Mutating a minibinder against a bacterial carboxymuconolactone decarboxylase-like domain-containing protein

Target sequence: MDKHDSELPKTFVAFSDRFPELQEAHQQLGKALADAGPLDEKSRALVKLGVCVGAGRESALKSHVRRSLELGLTREEIEHALVLGMNSIGFPATVAAWQWAQEALSQK

Starting binder, 72 residues: SRPPESYTEEEHQELGDYIQASRRALRALDEDEAKNGPSPIGQALKRLGQRLLRSAEDLYRRVYPAIQRRNQ

In silico complex, binder last:
Amino acid sequence: MDKHDSELPKTFVAFSDRFPELQEAHQQLGKALADAGPLDEKSRALVKLGVCVGAGRESALKSHVRRSLELGLTREEIEHALVLGMNSIGFPATVAAWQWAQEALSQK
Amino acid sequence: SRPPESYTEEEHQELGDYIQASRRALRALDEDEAKNGPSPIGQALKRLGQRLLRSAEDLYRRVYPAIQRRNQ
């Protein structure tokens, strides 16, 4: 588990969420990162799903599940990405993310 | 592998907490399957979780007597 200085990393994340200009800068960084290497859009989406599972962020995970469906990833591919990190984050945390993802997958 | 006598009461409690969280997670997977139908990936997750839980429960049982002897 990556433990930052208790003040700086948590303060920076909370700070950027409250300031739209920093959020926009992070979004532009995301576009540059997507273009930096050879992974295709579906592969990048699967990586993002795994990151969201590890971070434990319900709304971000649900958003990426919906985006993955839009990109044409199958339910089984999405579910596989959800569980790949279990040996790193543990079974209970993986199941919590699984439940959030199932909610998003069940939306019409 | 750590001998049972090397575990602290705090570590034993943490193992118990992990066991309880894992039992809740297994029930959640069963509920998900009932609502959404079986999923091969979900079933694999359940089987792996069950194996981990059995290993944790076995360790818990082996450590408990060592903790009790220390507290006498």

The site is a helical surface of the target with a hydrophobic centre, formed by Val83, Met86, Phe91, Pro92, Val95 and Trp98, and polar residues such as Glu79, Gln99 and Gln102 around it. The binder covers it with two helices. Helix 1 runs across target Phe91, Pro92 and Val95, helix 2 presents binder Ile41, Leu45 and Leu48, and binder Ser39 in the connecting loop hydrogen-bonds to target Glu79.

All structures and outcomes here are computed predictions, untested by experiment. Mutations are always in the binder, and each design is built from and compared with the best so far, called the working design.

Design 1 makes Glu14→Arg, at a helix 1 position with no lasting contact with the target. It comes out ahead of the starting binder in the prediction. Arg14 makes no lasting contact either, so the interface does not explain the gain, though the reversed charge might matter within the binder or at long range. Arg14 is carried forward.

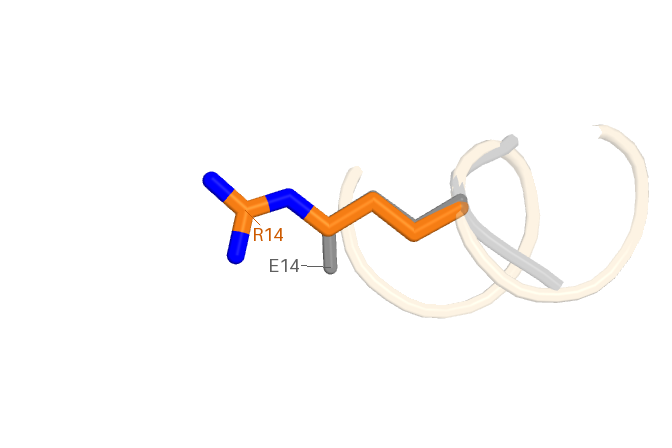
Glu14→Arg, with the old side chain gray and the new one orange; target residues, blue in close-ups, are too distant to appear. Here and below, any dashes link polar atoms that lie close in one sampled model; a bond that most other predictions lack is treated as absent in the text.

Design 2 combines Ser22→Tyr/Ala25→Gln/Leu26→Met in helix 1. All three original residues lie against target Phe91, and Ala25 also meets Val95. The result is a large predicted loss, and the mutations are dropped. The binder can no longer be placed reliably on the target. Larger side chains at 22 and 25 may hold the helix away from Phe91, but their effects cannot be separated.

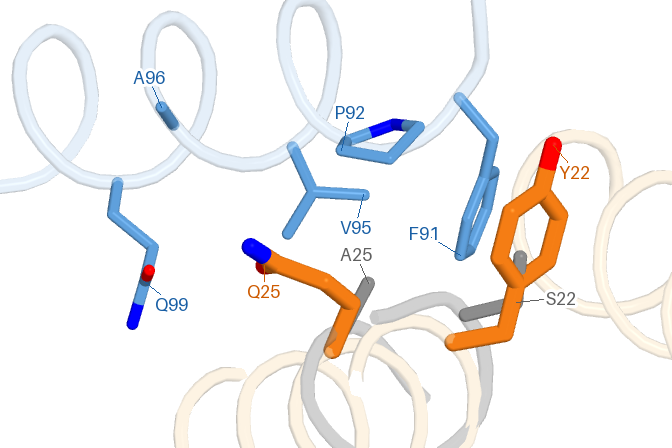
Ala25→Gln and Ser22→Tyr beside target Phe91, Pro92, Val95, Ala96 and Gln99.

Design 3 is Tyr18→Glu/Ser22→Ala/Asp32→Glu, again in helix 1. Tyr18 rests on target Pro92 and Ser22 on Phe91, while Asp32 hydrogen-bonds to target Trp98 and touches Gln102. Predicted affinity is about the same, so the working design stands. Glu18 leaves the target, Ala22 only grazes it, and Glu32 lies against Gln99 and Gln102 without the hydrogen bond. Target Met86 trades its contact with binder Leu45 for one with Leu52. Neither the tyrosine ring nor the hydrogen bond appears essential.

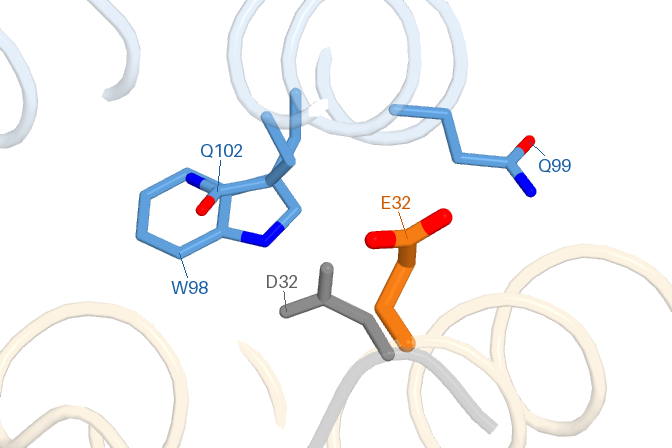
Asp32→Glu with target Trp98, Gln99 and Gln102.

Design 4 tries Gln13→Arg, on a part of helix 1 that does not engage the target. It performs on a par with the working design in silico and is not kept. Arg13 also stays off the interface, so added positive charge does not seem to help everywhere.

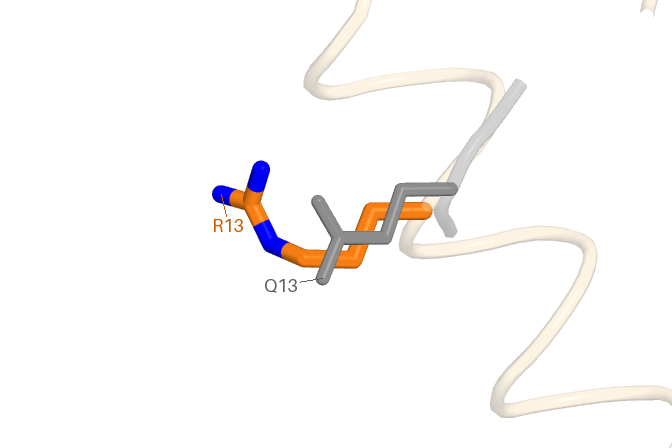
Gln13→Arg, with no target residue near enough to draw.

Design 5 makes Arg51→Gln in helix 2, where the arginine has no stable partner on the target. The prediction is essentially unchanged, and Arg51 stays. Glutamine finds no partner either, which probably explains the indifference.

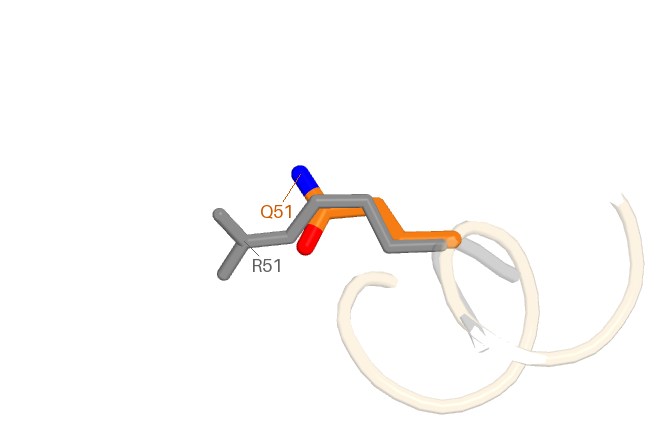
Arg51→Gln, with no target residue in drawing range.

Design 6 brings together Pro3→Ser/Asp32→Gln/Leu52→Lys. Pro3 is in a loop off the interface, Asp32 contacts target Trp98 and Gln102, and Leu52 in helix 2 brushes target Met86 and Phe91. Predicted affinity is higher, and all three mutations enter the working design. Gln32 keeps the Trp98 hydrogen bond and the Gln102 contact, Lys52 just reaches Met86, and Ser3 remains uninvolved. Binder Leu45 loses contact with Met86. Nothing here clearly accounts for the gain, and no single mutation can take the credit.

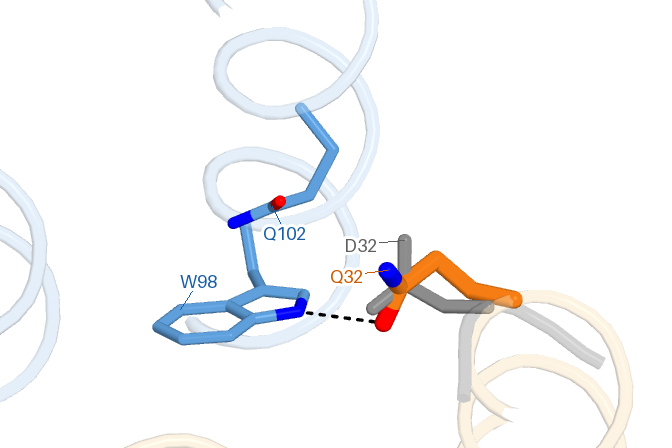
Asp32→Gln next to target Trp98 and Gln102.

Design 7 carries Ala25→Lys/Leu29→Met/Leu48→Glu. Ala25 and Leu29 share target Phe91 and Val95, Leu29 also reaches Trp98, and Leu48 sits against target Met86. It falls far behind in the prediction and is discarded. Lys25 leaves Phe91 and lies along target Pro92, Val95 and Ala96. Met29 and Glu48 keep their predecessors' partners, and binder Leu45 regains Met86. Placing two charges against nonpolar surface is a plausible cost, since charged groups prefer to stay in water.

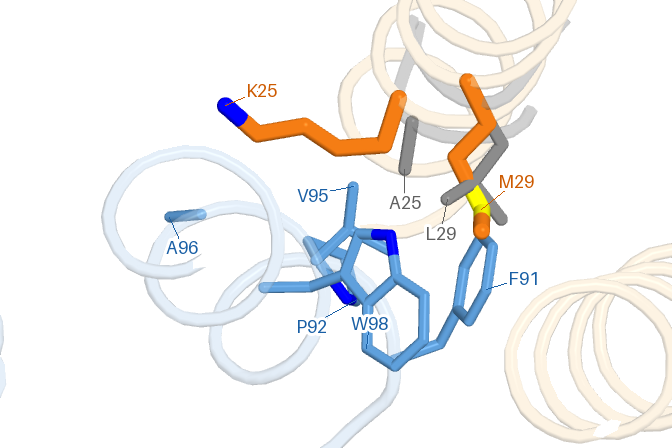
Ala25→Lys and Leu29→Met among target Phe91, Pro92, Val95, Ala96 and Trp98.

Design 8 is Glu31→Arg/Lys35→Arg/Arg51→Gln, two mutations in helix 1 and one in helix 2, all at residues without sustained target contact. There is no appreciable predicted gain or loss, and none is retained. The new side chains also stay clear of the target, suggesting that these positions have little influence on the interface.

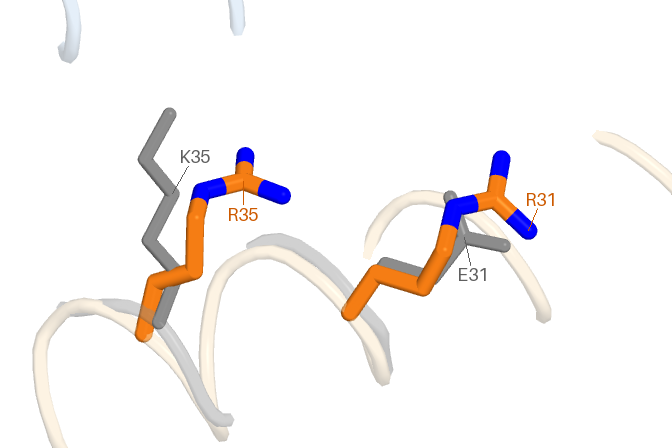
Glu31→Arg and Lys35→Arg, with no target residue close enough to show.

Design 9 makes Ala21→Gly/Leu45→Phe/Lys52→Glu. Ala21 touches target Pro92, Leu45 nestles among target Val83, Phe91, Thr94 and Trp98, and Lys52 skims Met86. It comes out level with the working design, which is retained. Phe45 adds target Met86 and Val95 to the leucine's partners, Glu52 settles on Met86, and Gly21 hardly reaches Pro92. Binder Tyr18 and Ala25 gain contacts, including a hydrogen bond from Tyr18 to the target Phe91 backbone, while Ser22 loses Phe91. An aromatic ring seems to fit at 45, but more contacts need not mean higher predicted affinity.

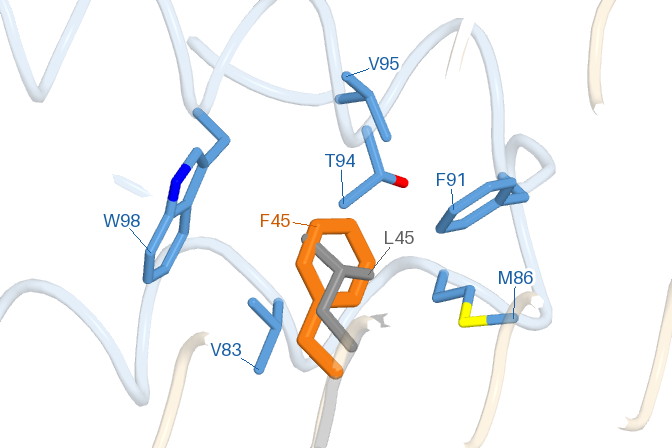
Leu45→Phe with target Val83, Met86, Phe91, Thr94, Val95 and Trp98.

Design 10 has the single mutation Leu48→Ala, shortening a helix 2 side chain that leans on target Met86. Predicted affinity holds steady, and the working design is unchanged. Ala48 scarcely meets Met86, but binder Lys52 now lies against it and may compensate. A large side chain at 48 appears dispensable.

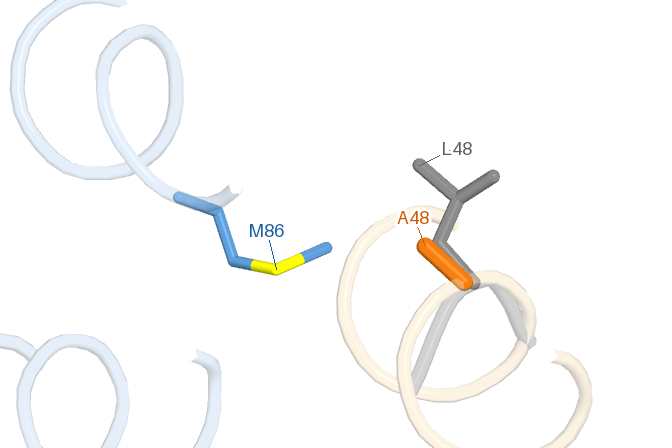
Leu48→Ala beside target Met86.

Design 11 introduces Ala21→Tyr/Leu26→Tyr/Ala28→Met along helix 1. Ala21 contacts target Pro92, Leu26 contacts target Phe91, and Ala28 lightly touches Val95 and Gln99. It underperforms heavily in silico and is set aside. Each new residue keeps the same partners, so the contacts do not explain the loss. Extra bulk on a closely fitted helix face is one possibility.

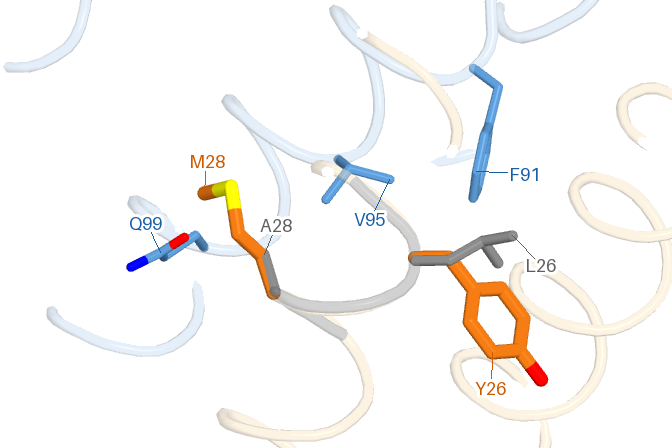
Ala28→Met and Leu26→Tyr with target Phe91, Val95 and Gln99.

Design 12 is Ala25→Met/Ala28→Asn/Ile41→Asn. Ala25 sits on target Phe91 and Val95, Ala28 is at the edge of the site, and Ile41 spans target Glu76, Glu79, His80, Val83 and Trp98. Predicted affinity is far lower, and nothing is kept. No dependable binding arrangement emerges. Asparagine probably cannot replace the broad nonpolar packing of isoleucine, and methionine may crowd position 25.

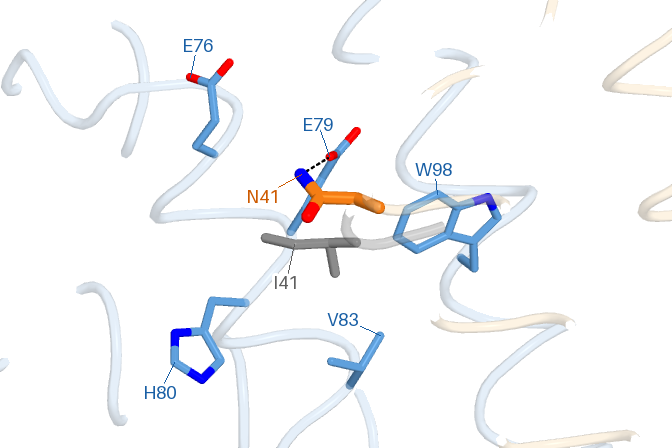
Ile41→Asn with target Glu76, Glu79, His80, Val83 and Trp98.

Design 13 combines Leu26→Val/Ser39→Arg/Gly49→Asp. Leu26 touches target Phe91, Ser39 makes the loop's hydrogen bond to target Glu79, and Gly49 in helix 2 grazes Met86 and Phe91. A large predicted loss follows, leaving the working design as it was. The binder's placement is too uncertain to read contacts from. Arginine could in principle pair with Glu79, but may be too long to stand in for serine, and Asp49 would bring a charge close to hydrophobic residues.

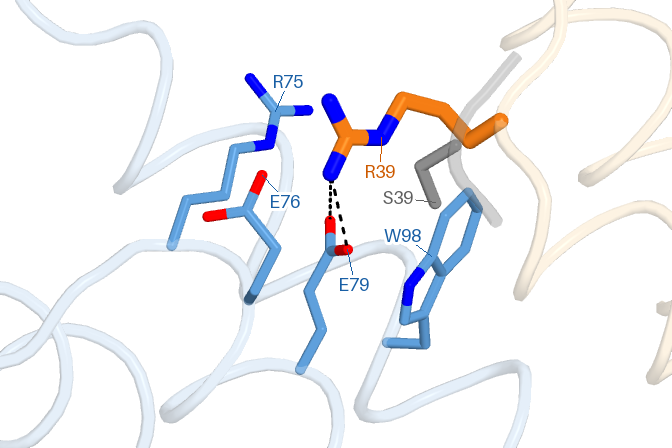
Ser39→Arg near target Arg75, Glu76, Glu79 and Trp98.

Design 14 makes Tyr18→Asn/Ala21→Val/Leu29→Glu. Tyr18 and Ala21 both meet target Pro92, and Leu29 covers target Phe91, Val95 and Trp98. The prediction puts it far behind, and it is dropped. The binder shifts: Asn18 and Val21 are off the target, Glu29 only brushes Val95 and Gln99, and binder Ser22 and Ala25 lose Phe91. New hydrogen bonds form from the binder Ala25 backbone to target Gln99, and from binder Asn36 to target Arg75 and Gln102. A carboxylate at 29, facing the hydrophobic centre, is the likeliest cause, though it is not tested alone.

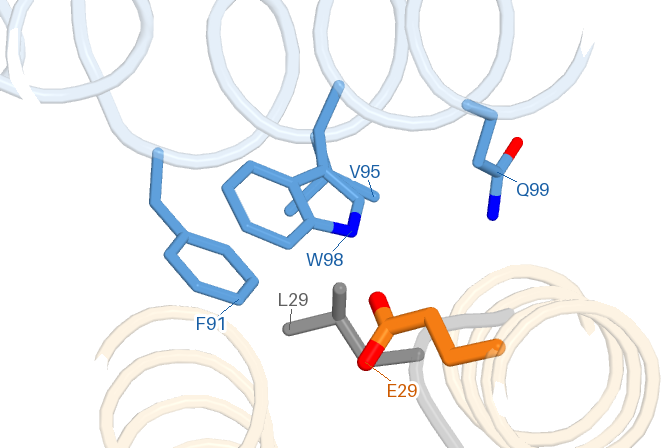
Leu29→Glu with target Phe91, Val95, Trp98 and Gln99.

Design 15 carries Arg14→Glu/Gln32→Leu/Pro65→Ala. Gln32 hydrogen-bonds to target Trp98 and touches Gln102, while Arg14 and Pro65, the latter in helix 2, are off the interface. The design ties with the working design in silico and is not adopted. Leu32 rests on target Gln99 and Gln102, and the other two remain out of contact. The hydrogen bond again looks optional. Undoing the mutation of design 1 shows no net cost here, although the accompanying mutations could mask one.

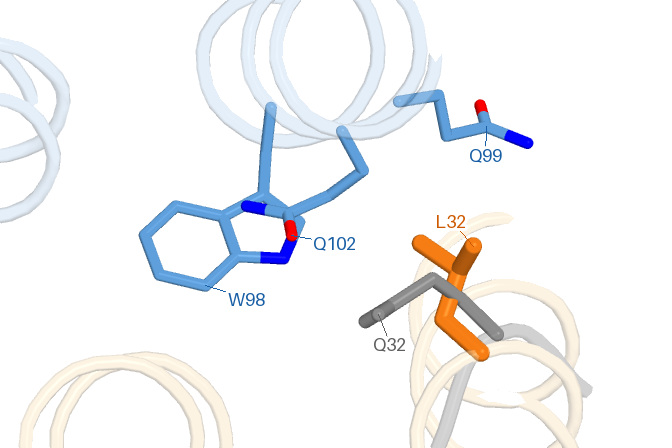
Gln32→Leu alongside target Trp98, Gln99 and Gln102.

Design 16 is Leu29→Met/Gly42→Glu/Leu45→Tyr. Both leucines contact target Phe91 and Trp98, among others, and Gly42 in helix 2 just meets Trp98. Predicted affinity drops sharply, so the mutations are rejected. Met29 loses Trp98, Glu42 presses against it, and Tyr45 reaches the same residues as Phe45 in design 9. Binder Ser22 and Ala25 lose Phe91, and Gln32 loses target Gln102. Since phenylalanine seems tolerated, the tyrosine hydroxyl or crowding by Glu42 may be displacing helix 1, and Met29 may contribute.

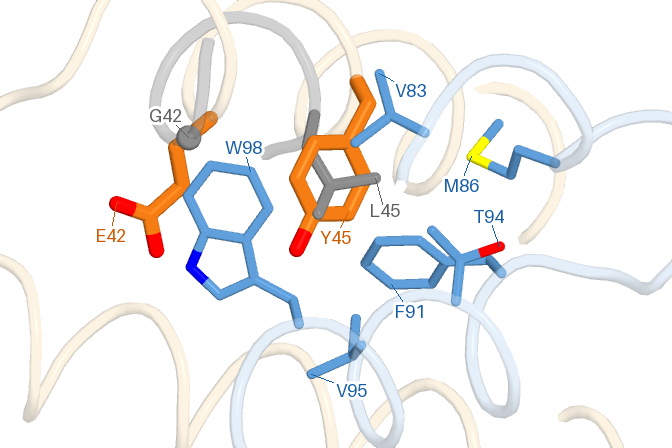
Leu45→Tyr and Gly42→Glu with target Val83, Met86, Phe91, Thr94, Val95 and Trp98.

Design 17 tries Ser22→Leu/Ile41→Tyr/Gly42→Ala. Ser22 lies on target Phe91, Ile41 on the patch around target His80 and Val83, and Gly42 beside Trp98. It underperforms by a wide margin in silico and is discarded. No reliable complex is predicted. All three side chains grow where the fit is already close, so steric crowding is a reasonable inference.

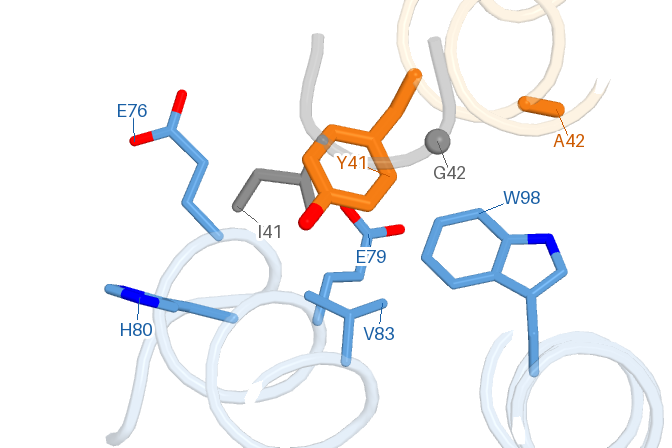
Ile41→Tyr and Gly42→Ala near target Glu76, Glu79, His80, Val83 and Trp98.

Design 18 applies Arg51→Gln alone to the current working design, where Arg51 still lacks a stable target contact. The prediction hardly moves, and arginine stays. Gln51 is likewise uninvolved, in line with designs 5 and 8.

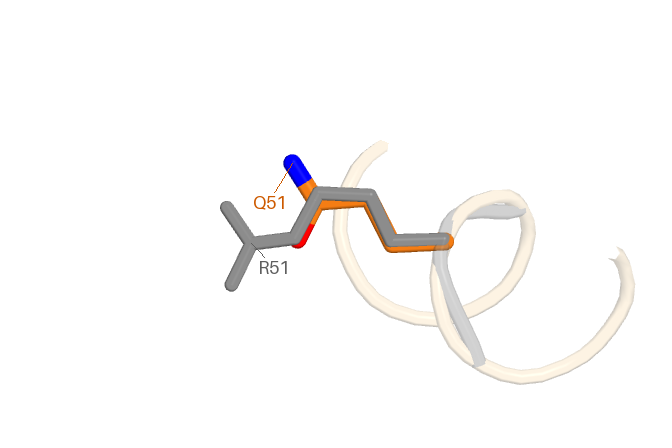
Arg51→Gln, with no target residue close enough to include.

Design 19 combines Tyr18→Asn/Leu26→Val/Leu48→Ala, at residues that touch target Pro92, Phe91 and Met86, respectively. It outperforms the working design in silico and replaces it. Asn18 releases Pro92, Val26 keeps Phe91, and Ala48 only skims Met86. Binder Lys52 settles onto Met86, and Ser39 gains a contact with target Trp98. Leu48→Ala is neutral alone, so the gain probably involves 18, 26 or the combination, perhaps because smaller side chains let the binder seat better. It also suggests that the losses in designs 13 and 14 owe more to their other mutations than to Val26 or Asn18.

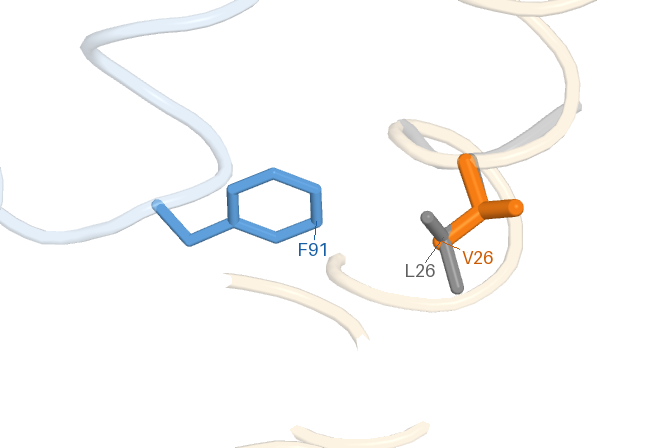
Leu26→Val against target Phe91.

Design 19 is the best overall, far ahead of the start in the prediction and with a confidently modelled interface. It carries Pro3→Ser/Glu14→Arg/Tyr18→Asn/Leu26→Val/Asp32→Gln/Leu48→Ala/Leu52→Lys.

Final sequence: SRSPESYTEEEHQRLGDNIQASRRAVRALDEQEAKNGPSPIGQALKRAGQRKLRSAEDLYRRVYPAIQRRNQ

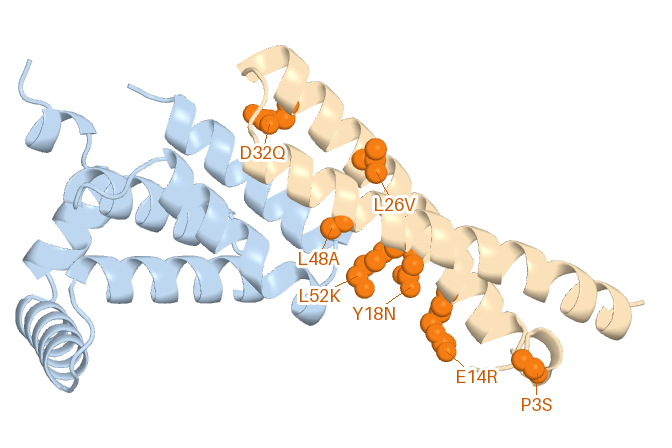
The final complex, with the target pale blue, the binder pale orange and side chains that differ from the start as orange spheres.

Against this target, the predictions favor a compact hydrophobic face built on binder Leu29, Ile41 and Leu45, covering target Val83, Phe91, Val95 and Trp98. Phenylalanine appears acceptable at 45, and valine or leucine suits 26. Around these they favor small residues at binder positions 21, 22, 25, 42 and 49, with Ser39 hydrogen-bonded to target Glu79. Binder positions 18, 32, 48 and 52 accept varied side chains, and Arg14 gives a predicted gain that contacts do not explain.

The things to avoid are bulk at the closely fitted small positions, charged or polar groups in the hydrophobic centre, and replacing Ile41 with a polar or much larger residue. These cautions come from designs with several mutations at once, so they are firmer as a pattern than for any one substitution.